Designing a minibinder against a DNA ligase D 3'-phosphoesterase domain, one mutation at a time

The target is the DNA ligase D 3'-phosphoesterase domain-containing protein from Bacteria, possibly just one domain of the full sequence. The binder is a minibinder of 66 residues. Every structure and every outcome here is computed: binding was estimated from predicted interfaces, and nothing has been measured in the laboratory.

Target sequence: MGLKEYRRKRDFAKTPEPDGAAPAAPPRATKAKAQAAGASAAASEAAFVVQKHQASHLHYDFRLEAQGVLISWAVPKGPSLDPGQKRLAVRTEDHPLDYGDFEGTIPEGQYGGGTVMLWDFGAVRYDADQAAVAAAIDGRKAIAFELRGRKLAGRWRLVPFNTAGEKARNWLLIKSRDDAARDQGDILAEAPDSARTGRSLEQIAAANESWSHPETSYGD
Starting binder sequence: SDILDALPPKERKKFQKIMKKYNKQLSRIENSPLGPAKAKSEVLALMQKAFDEMEKKNGLEDYVVQ

Folding the sequences together gives this model.
């Protein structure tokens, strides 16, 4: 369980990032609770977040809520709606739920430094309960899920693969073939701005905001 | 159990060689005097470069199922 690695890497006196002590609301998109009683016993619903992060290089962070944390991957090329595009997803430390609302600038010199945009967010539906999803991820088993975001929709998979001689943290983020799939265009170029505020990375950086959370923590 | 374990031995050794090359470079970045944000960013860029080289070697498309 969760936030030890996130906290170990950060100095909360010097970053506006949340420390995970306060309960967080998910992004203001739907937080729906799948009821297991009387239905297929396994399905569940939670939040997902995609954050666009500009440091010396651009990457996207893909985050899935399960068991009270945001299970996280860094996706250097970002998600693709094309089922033929397999996007590298590097497993990173779990994040606190209130990090899913974060849009702002983190000071250079801090672990998460750079400009962060809330590029997409919404509901995720799992084919199993959240405990089973978390266990599958820890066991390096593929998961399939449905996204209902502002930009991303339909079915997706996260599939582990290993590079020999290394502790494997490499996964692939893959769009499943369905009505939300497209083999032309690039959602990242078509919808480059914040799903919450409509701002570009440049606008977020120029605003010099420490956090777009409902309540400012430390470092403002 | 993962995708790379399903590759023929010759193809798996190609990936191993590519990853050994990049693991040395990754270690140098992690031990460098770069700030932690820049170090994280450079590590991700280099991992993507390694992945691109593996994809170019035609190692993954036949073994990932929708």
């Amino acid at each position: 369980m969760g936030l030890k690695e996130y906290r170990r890497k950060r100095d909360f006196a010097k970053t506006p990032e949340p420390d995970g002590a306060a309960p967080a609301a998910p992004p203001r998109a739907t937080k729906a609770k799948a009821q297991a009683a009387g239905a297929s016993a396994a399905a569940s619903e939670a939040a997902f977040v995609v954050q666009k992060h500009q440091a010396s290089h651009l990457h996207y962070d893909f985050r899935l809520e399960a068991q009270g944390v945001l299970i996280s991957w860094a996706v250097p090329k970002g998600p693709s709606l094309d089922p033929g595009q397999k996007r590298l997803a590097v497993r990173t430390e779990d994040h606190p739920l209130d990090y899913g609302d974060f849009e702002g600038t983190i000071p250079e010199g801090q672990y998460g430094g750079g400009t962060v945009m809330l590029w997409d967010f919404g509901a995720v539906r799992y084919d199993a309960d959240q405990a089973a999803v978390a266990a599958a991820i820890d066991g390096r088993k593929a998961i399939a899920f449905e996204l209902r975001g502002r930009k991303l929709a339909g079915r997706w998979r996260l599939v582990p693969f290993n590079t020999a001689g290394e502790k494997a943290r490499n996964w692939l983020l893959i769009k499943s073939r369905d009505d939300a799939a497209r083999d032309q265009g690039d959602i990242l170029a078509e919808a480059p701005d914040s799903a919450r505020t409509g701002r570009s990375l440049e606008q977020i950086a120029a605003a010099n905001e420490s956090w777009s959370h409902p309540e400012t923590s430390y470092g403002d | 159990s993962d995708i790379l374990d399903a590759l023929p031995p010759k193809e798996r050794k190609k990936f191993q060689k590519i990853m050994k090359k990049y693991n040395k470079q990754l270690s140098r970045i992690e031990n460098s005097p770069l700030g932690p944000a820049k170090a994280k960013s450079e590590v991700l860029a280099l991992m993507q470069k390694a992945f691109d080289e593996m994809e170019k070697k035609n190692g993954l498309e036949d073994y990932v199922v929708q």

The modelled site combines strands carrying greasy residues, among them the target's A74, V90, L88, L172 and I174, with loops that bring charge and polarity, such as K77, K86 and H57. The binder meets it mainly through its second helix. There, the binder's L44 sits against the target's H59, A74 and V90, and F51 reaches L88, F161 and L172. Q48 lies over P76 and K77, D52 forms a salt bridge with K77, and S41 and E42 both hydrogen-bond with H57. At the front of the binder, D2, I3 and L4 gather around the target's F161 and its neighbors.

Each trial changed the best design so far, which I'll call the incumbent. A variant replaced it only if it was predicted to bind better; otherwise its mutations were dropped.

The first trial combined A37→I with D52→E, both on the second helix. The predicted effect on target engagement was comparable to the incumbent, which stayed. A37 had rested on the target's G113, and I37 rested on G109 instead. D52's salt bridge with the target's K77 faded to a marginal contact, even though glutamate keeps the acid's charge. That bridge may therefore contribute little.

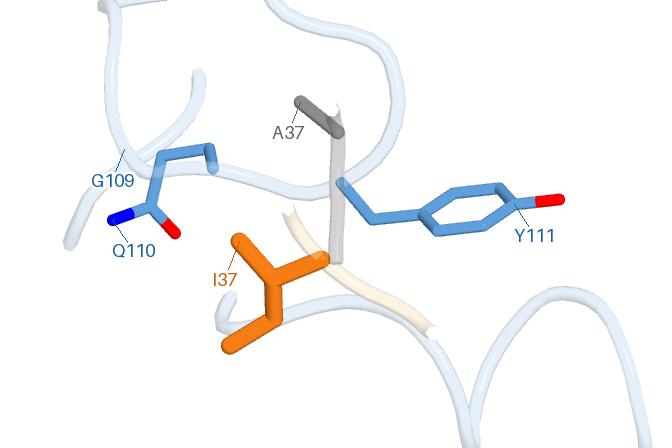
A37→I near the target's G109, Q110 and Y111, with the old side chain gray, the new one orange and the target's residues blue. In every panel, a dashed line is a polar contact in that particular model; the text follows the consensus of the predictions, so the two can differ.

The second trial was Q16→N, on the first helix. The mutation appears inconsequential for predicted binding, and the incumbent stayed. Q16 had only grazed the target's A164, whereas N16 hydrogen-bonded to that residue's backbone. Elsewhere, the binder's E61 came up against K86 and its Q66 against R157. Asparagine and glutamine carry the same polar group, which may be why the swap was tolerated.

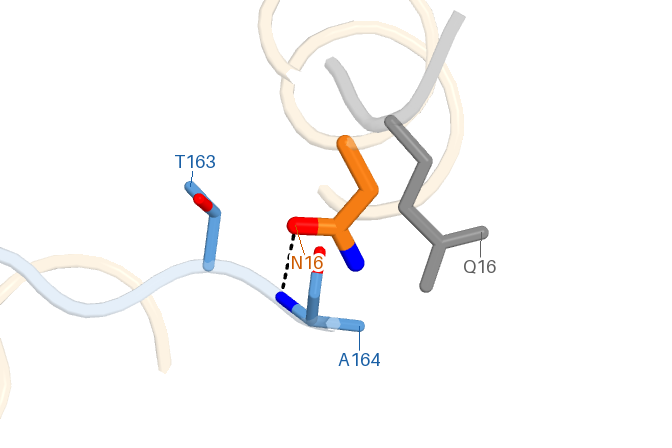
Q16→N beside the target's T163 and A164.

Next came D52→P. For this binder, the modelled association with the target was strongly disfavored relative to the incumbent, which was kept. D52 had bridged to the target's K77; with P52, the model found no reliable arrangement of the complex, so there are no new contacts to interpret. Proline fits poorly within a helix, and that is the likely problem, since glutamate at the same position had been tolerated.

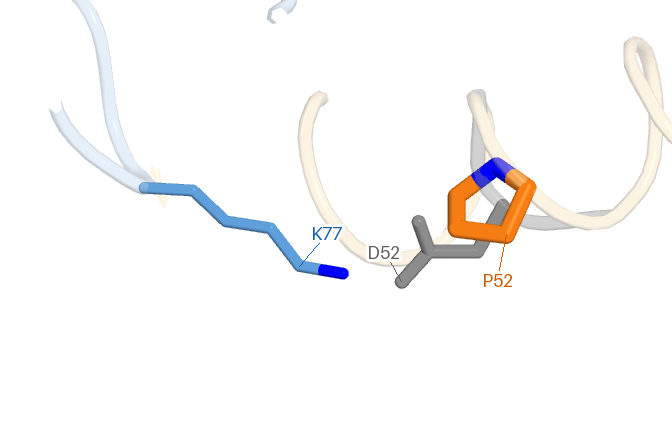
D52→P and the target's K77.

The fourth trial paired L44→F with V65→L. Benchmarked against the incumbent, the variant was predicted to rank equally for binding, and it was not carried forward. F44 kept L44's contacts with the target's H59, A74 and V90 and added T92. L65 settled on I174, where V65 had just brushed R157. The binder's M19 also met the target's E166, while its K40 came near R10, a like charge. Phenylalanine is greasy like leucine, which probably explains why this patch accepted it.

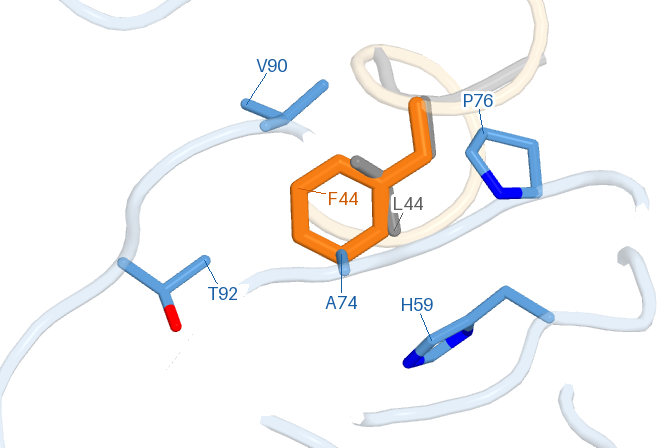
L44→F among the target's H59, A74, P76, V90 and T92.

The fifth trial joined K40→M plus L44→N. Predicted target engagement was greatly reduced relative to the incumbent, which remained in place. K40 had rested on the target's Y111 and L44 on H59, A74 and V90, but the variant gave no trustworthy pose in which to follow either one. A polar asparagine is a poor match for a greasy patch, though the change at K40 may share the blame.

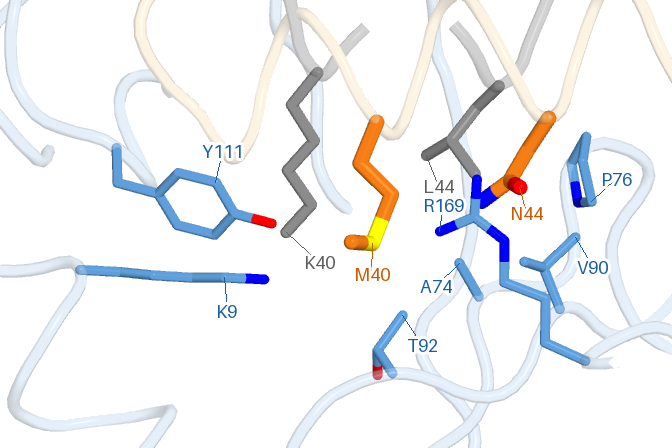
L44→N and K40→M, laid onto the earlier design's pose, with the target's K9, A74, P76, V90, T92, Y111 and R169.

Then E42→I was combined with L44→M. The pair appears detrimental to predicted binding, by a clear margin though not a drastic one, and the incumbent stayed. E42's hydrogen bond with the target's H57 went, and I42 found no lasting partner. M44 held on to A74 and V90 but let go of H59. Two new salt bridges, from the binder's E30 to K167 and from its K40 to D61, did not make up the difference. Isoleucine cannot replace glutamate's polar contact, but the two mutations' effects cannot be separated.

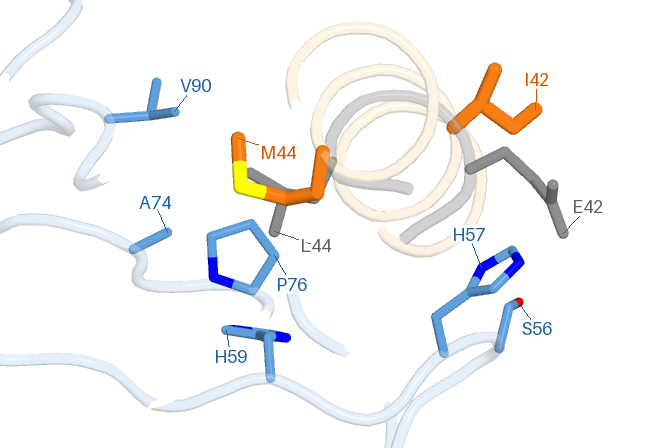
L44→M and E42→I around the target's S56, H57, H59, A74, P76 and V90.

Trial seven was A45→T. The modelled association was on par with the incumbent, which was retained. A45 had rested on the target's H57, and T45 made only marginal contact with it. The neighboring E42 also lost its hydrogen bond to H57. Since the prediction held level, these contacts around H57 seem individually dispensable.

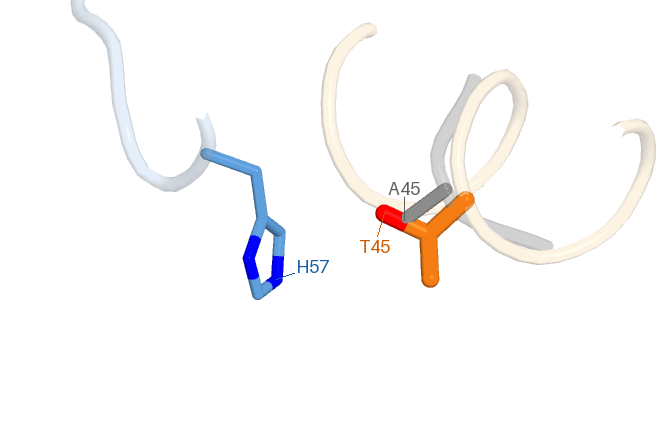
A45→T beside the target's H57.

Trial eight was Q48→I. Benchmarked against the incumbent, this variant was predicted to rank far lower for binding, so it was dropped. Q48 had lain over the target's P76 and K77; with I48, the model could not place the complex dependably. Isoleucine loses glutamine's polar group beside a charged lysine, which may be the reason. As the only mutation in the trial, it takes the blame alone.

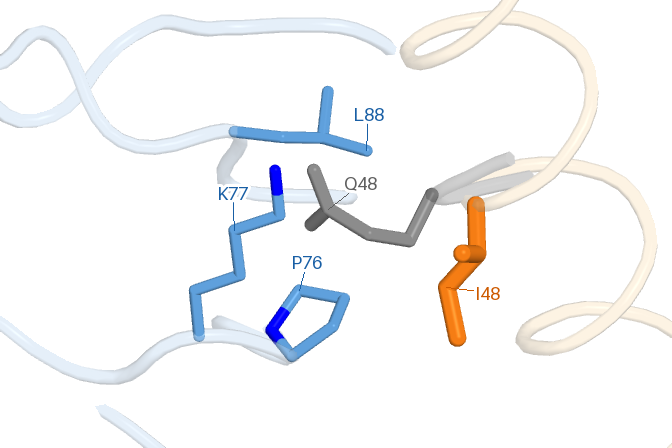
Q48→I with the target's P76, K77 and L88.

The ninth trial was E30→S plus L44→S. Predicted engagement was greatly reduced, and the incumbent stayed. E30 had made only slight contact with the target's R169, while L44 had its full set of contacts with H59, A74 and V90. No dependable pose emerged. Serine is small and polar, so it probably left the greasy patch poorly filled, although E30→S was not tested separately.

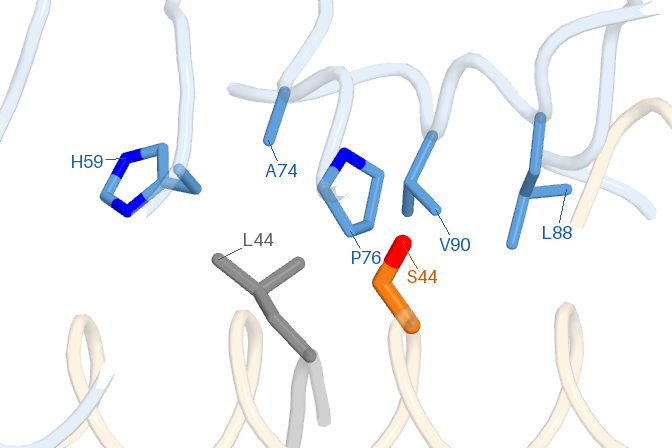
L44→S, laid onto the earlier design's pose, with the target's H59, A74, P76, L88 and V90.

Trial ten placed two histidines on one helix: L44→H plus Q48→H. Together they appear strongly detrimental to predicted binding, and the incumbent held. The original side chains had covered the target's H59, A74 and V90 from position 44, and P76 and K77 from position 48. The variant's pose was too uncertain to read. At position 44 a ring had been acceptable in phenylalanine, so histidine's polarity is the likelier fault there, with the share due to Q48→H unknown.

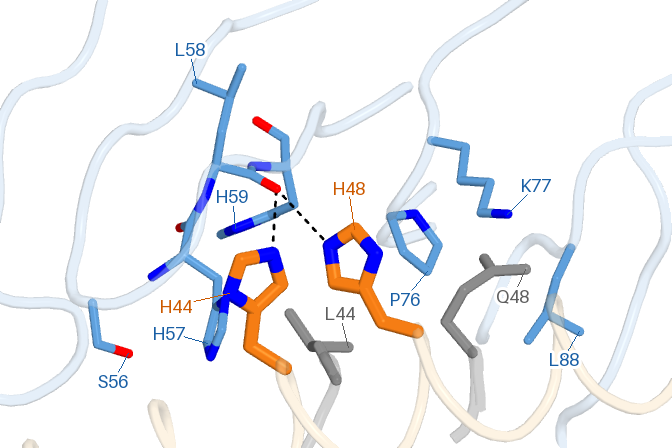
L44→H and Q48→H with the target's S56, H57, L58, H59, P76, K77 and L88.

Trial eleven returned to position 52 with D52→H. The variant's association with the target was predicted to be on par with the incumbent, which stayed. The salt bridge to the target's K77 disappeared, and H52 formed no lasting contact in its place. This fits the idea that the bridge adds little to the prediction.

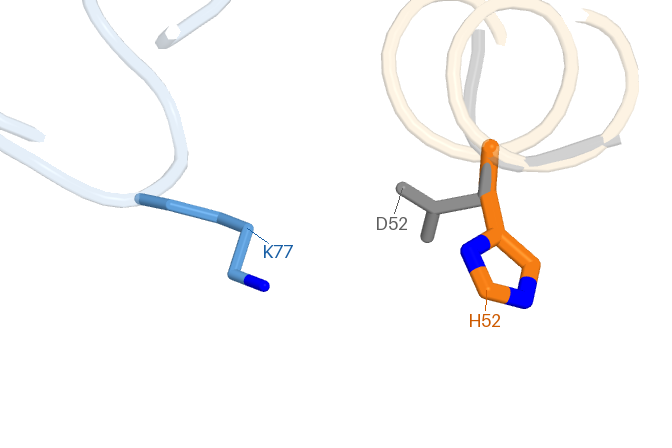
D52→H and the target's K77.

The twelfth trial combined M47→Y with D52→N. It was predicted to rank equally with the incumbent and was not carried forward. Y47 stayed on the target's V90 but exchanged R169 for N170, and N52 barely reached K77. The whole pose moved: the binder's I3 and L4 left F161, and L4 also left N162, while L7 reached F161, R12 reached N162 and F15 reached N170. New contacts for old may explain the level result.

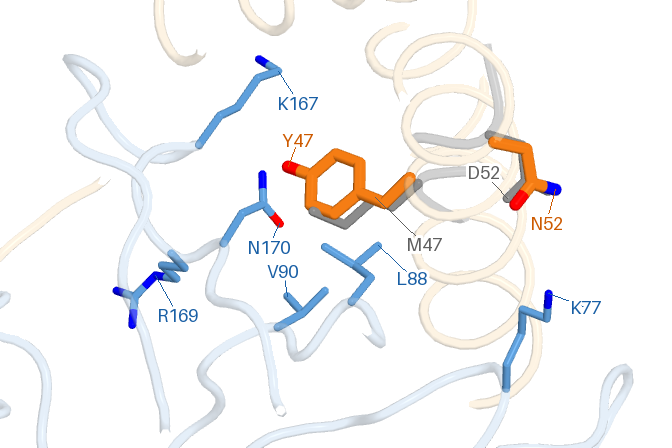
M47→Y and D52→N with the target's K77, L88, V90, K167, R169 and N170.

Trial thirteen was D2→T plus L44→K. Predicted engagement was again greatly reduced, leaving the incumbent in place. D2 had touched the target's F161 and N162 and hydrogen-bonded to N162's backbone, while L44 had covered the greasy patch. Neither replacement could be placed with confidence. A charged lysine is badly suited to greasy surroundings, but the loss of D2 may also have counted.

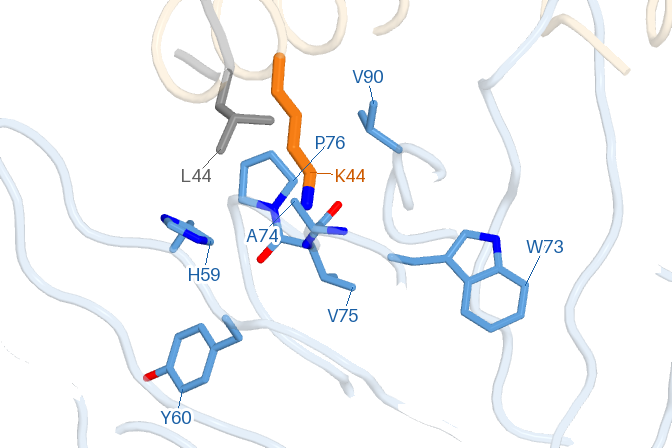
L44→K, laid onto the earlier design's pose, with the target's H59, Y60, W73, A74, V75, P76 and V90.

Trial fourteen was A45→E plus Q48→N. The pair appears detrimental to predicted binding, plainly but not severely, and was dropped. Yet E45 still touched the target's H57, and N48 still touched P76 and K77. The listed contacts therefore do not explain the decline, nor do they show which mutation caused it.

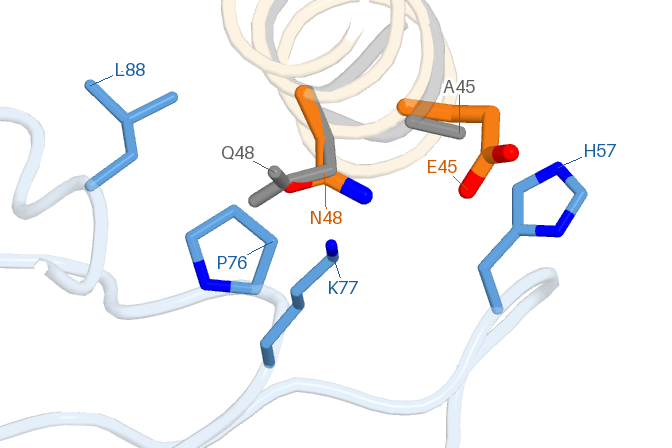
Q48→N and A45→E with the target's H57, P76, K77 and L88.

Trial fifteen was S41→D plus E42→R. The modelled association was on par with the incumbent, which stayed. S41 had hydrogen-bonded to the backbone of the target's H57. D41 kept that bond, added one to the H57 side chain and also touched S56. R42 lost E42's bond to H57 and found no steady partner, while the binder's L4 left F161 and A45 left H57. The extra polar contacts of D41 may have offset those losses.

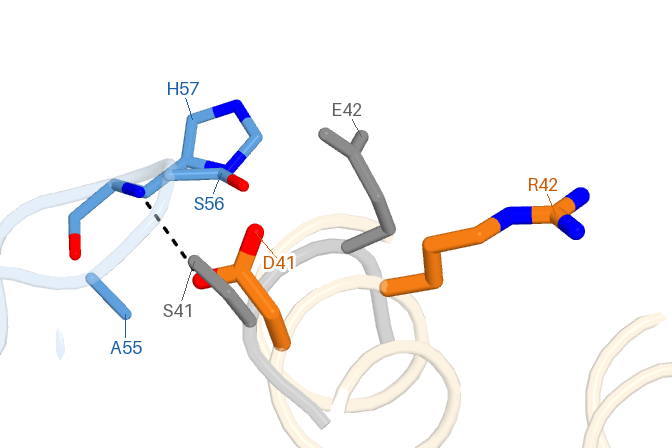
S41→D and E42→R with the target's A55, S56 and H57.

Trial sixteen was K40→N plus F51→L. The variant was predicted to rank far lower than the incumbent and was rejected. K40 had rested on the target's Y111, and F51 on L88, F161 and L172. The new pose was not dependable. Leucine is greasy but smaller than phenylalanine and has no aromatic ring, so it may fill this spot less well. K40→N remains a possible contributor.

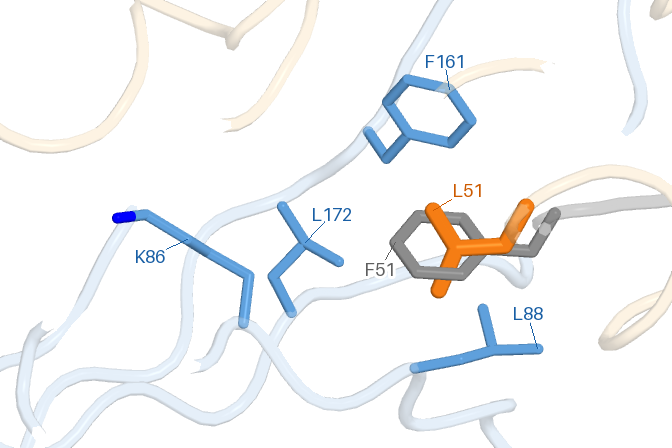
F51→L with the target's K86, L88, F161 and L172.

Trial seventeen was G35→K plus M47→Q. Predicted target engagement was greatly improved, and this variant became the new incumbent. Its direct contacts do not account for that. K35, like G35, had no steady partner on the target, and Q47 only skimmed L88, V90 and N170, where M47 had rested on V90 and R169. The pose did shift: the binder's I3 reached K86, M19 exchanged T163 for L88, and N23 reached R169, while L4 left T163 and E42 lost its bond to H57. Credit cannot be divided between the two mutations.

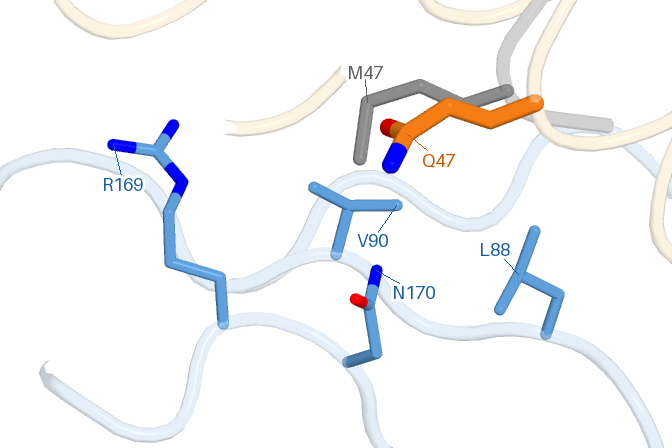
M47→Q with the target's L88, V90, R169 and N170.

Trial eighteen, made on that new incumbent, was P36→D, in the loop just before the second helix. The mutation appears beneficial to predicted binding, by a clear margin, and it was carried forward. Neither P36 nor D36 had a steady contact with the target here, so any benefit is indirect. The binder's D2 and Q16 both gained hydrogen bonds to the backbone of N162, and Q16 also met T163. In exchange, L4 left N162 and E30 lost its contact and salt bridge with K9. An acidic residue at the start of a helix is often stabilizing, which may have helped.

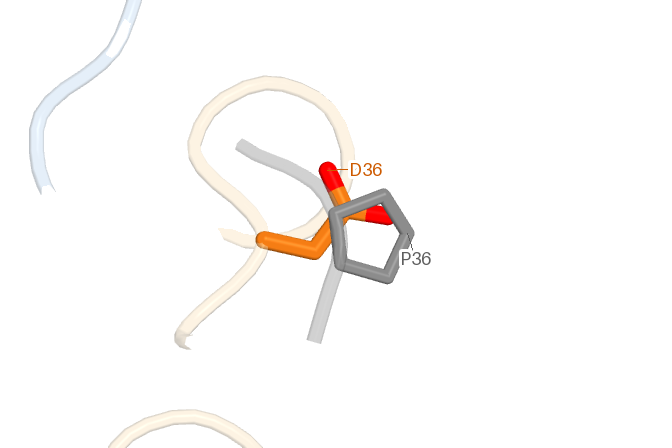
P36→D, with no target residue close enough to be drawn.

That design is the overall best, predicted to bind far better than the starting design. It carries G35→K, P36→D and M47→Q.

Final binder sequence: SDILDALPPKERKKFQKIMKKYNKQLSRIENSPLKDAKAKSEVLALQQKAFDEMEKKNGLEDYVVQ

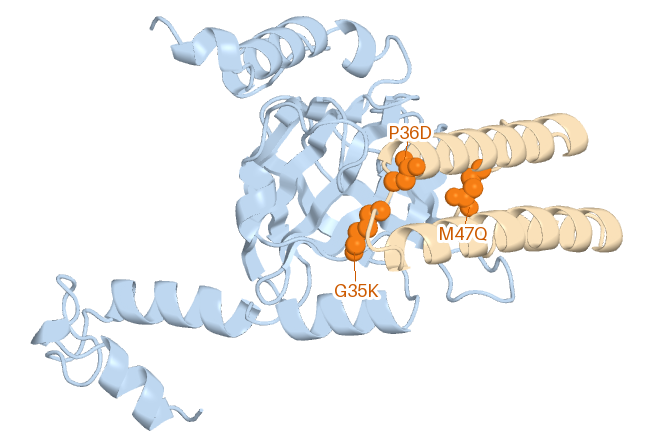
The whole final complex, with the target pale blue, the binder pale orange and the side chains that differ from the start shown as orange spheres.

So what does this target want from a binder? The predictions favor a greasy side chain at position 44, against the target's H59, A74 and V90. Leucine and phenylalanine both served. Methionine came with a plain decline, and asparagine, serine, histidine and lysine with large ones, though always alongside a second mutation. Position 51 has an aromatic phenylalanine against L88, F161 and L172, and it is sensible to keep it, although leucine was tested only together with K40→N.

At position 48, glutamine over P76 and K77 is the choice to keep. Isoleucine alone was predicted to be much worse, while asparagine and histidine fell short only in combinations. Position 52 is more forgiving: its salt bridge to K77 survives in the final model, but histidine alone did about as well, as did glutamate alongside A37→I and asparagine alongside M47→Y. Proline is the one to avoid there.

Around H57, small or polar residues at positions 41, 42 and 45 suit the site, and no single contact looks essential. At the front, the final model keeps D2 bonded to the backbone of N162 and I3 and L4 against F161, though their individual worth was not isolated. Finally, look beyond direct contacts. Lysine at 35 with glutamine at 47, then aspartate at 36, brought the predicted gains while touching the target little or not at all when introduced.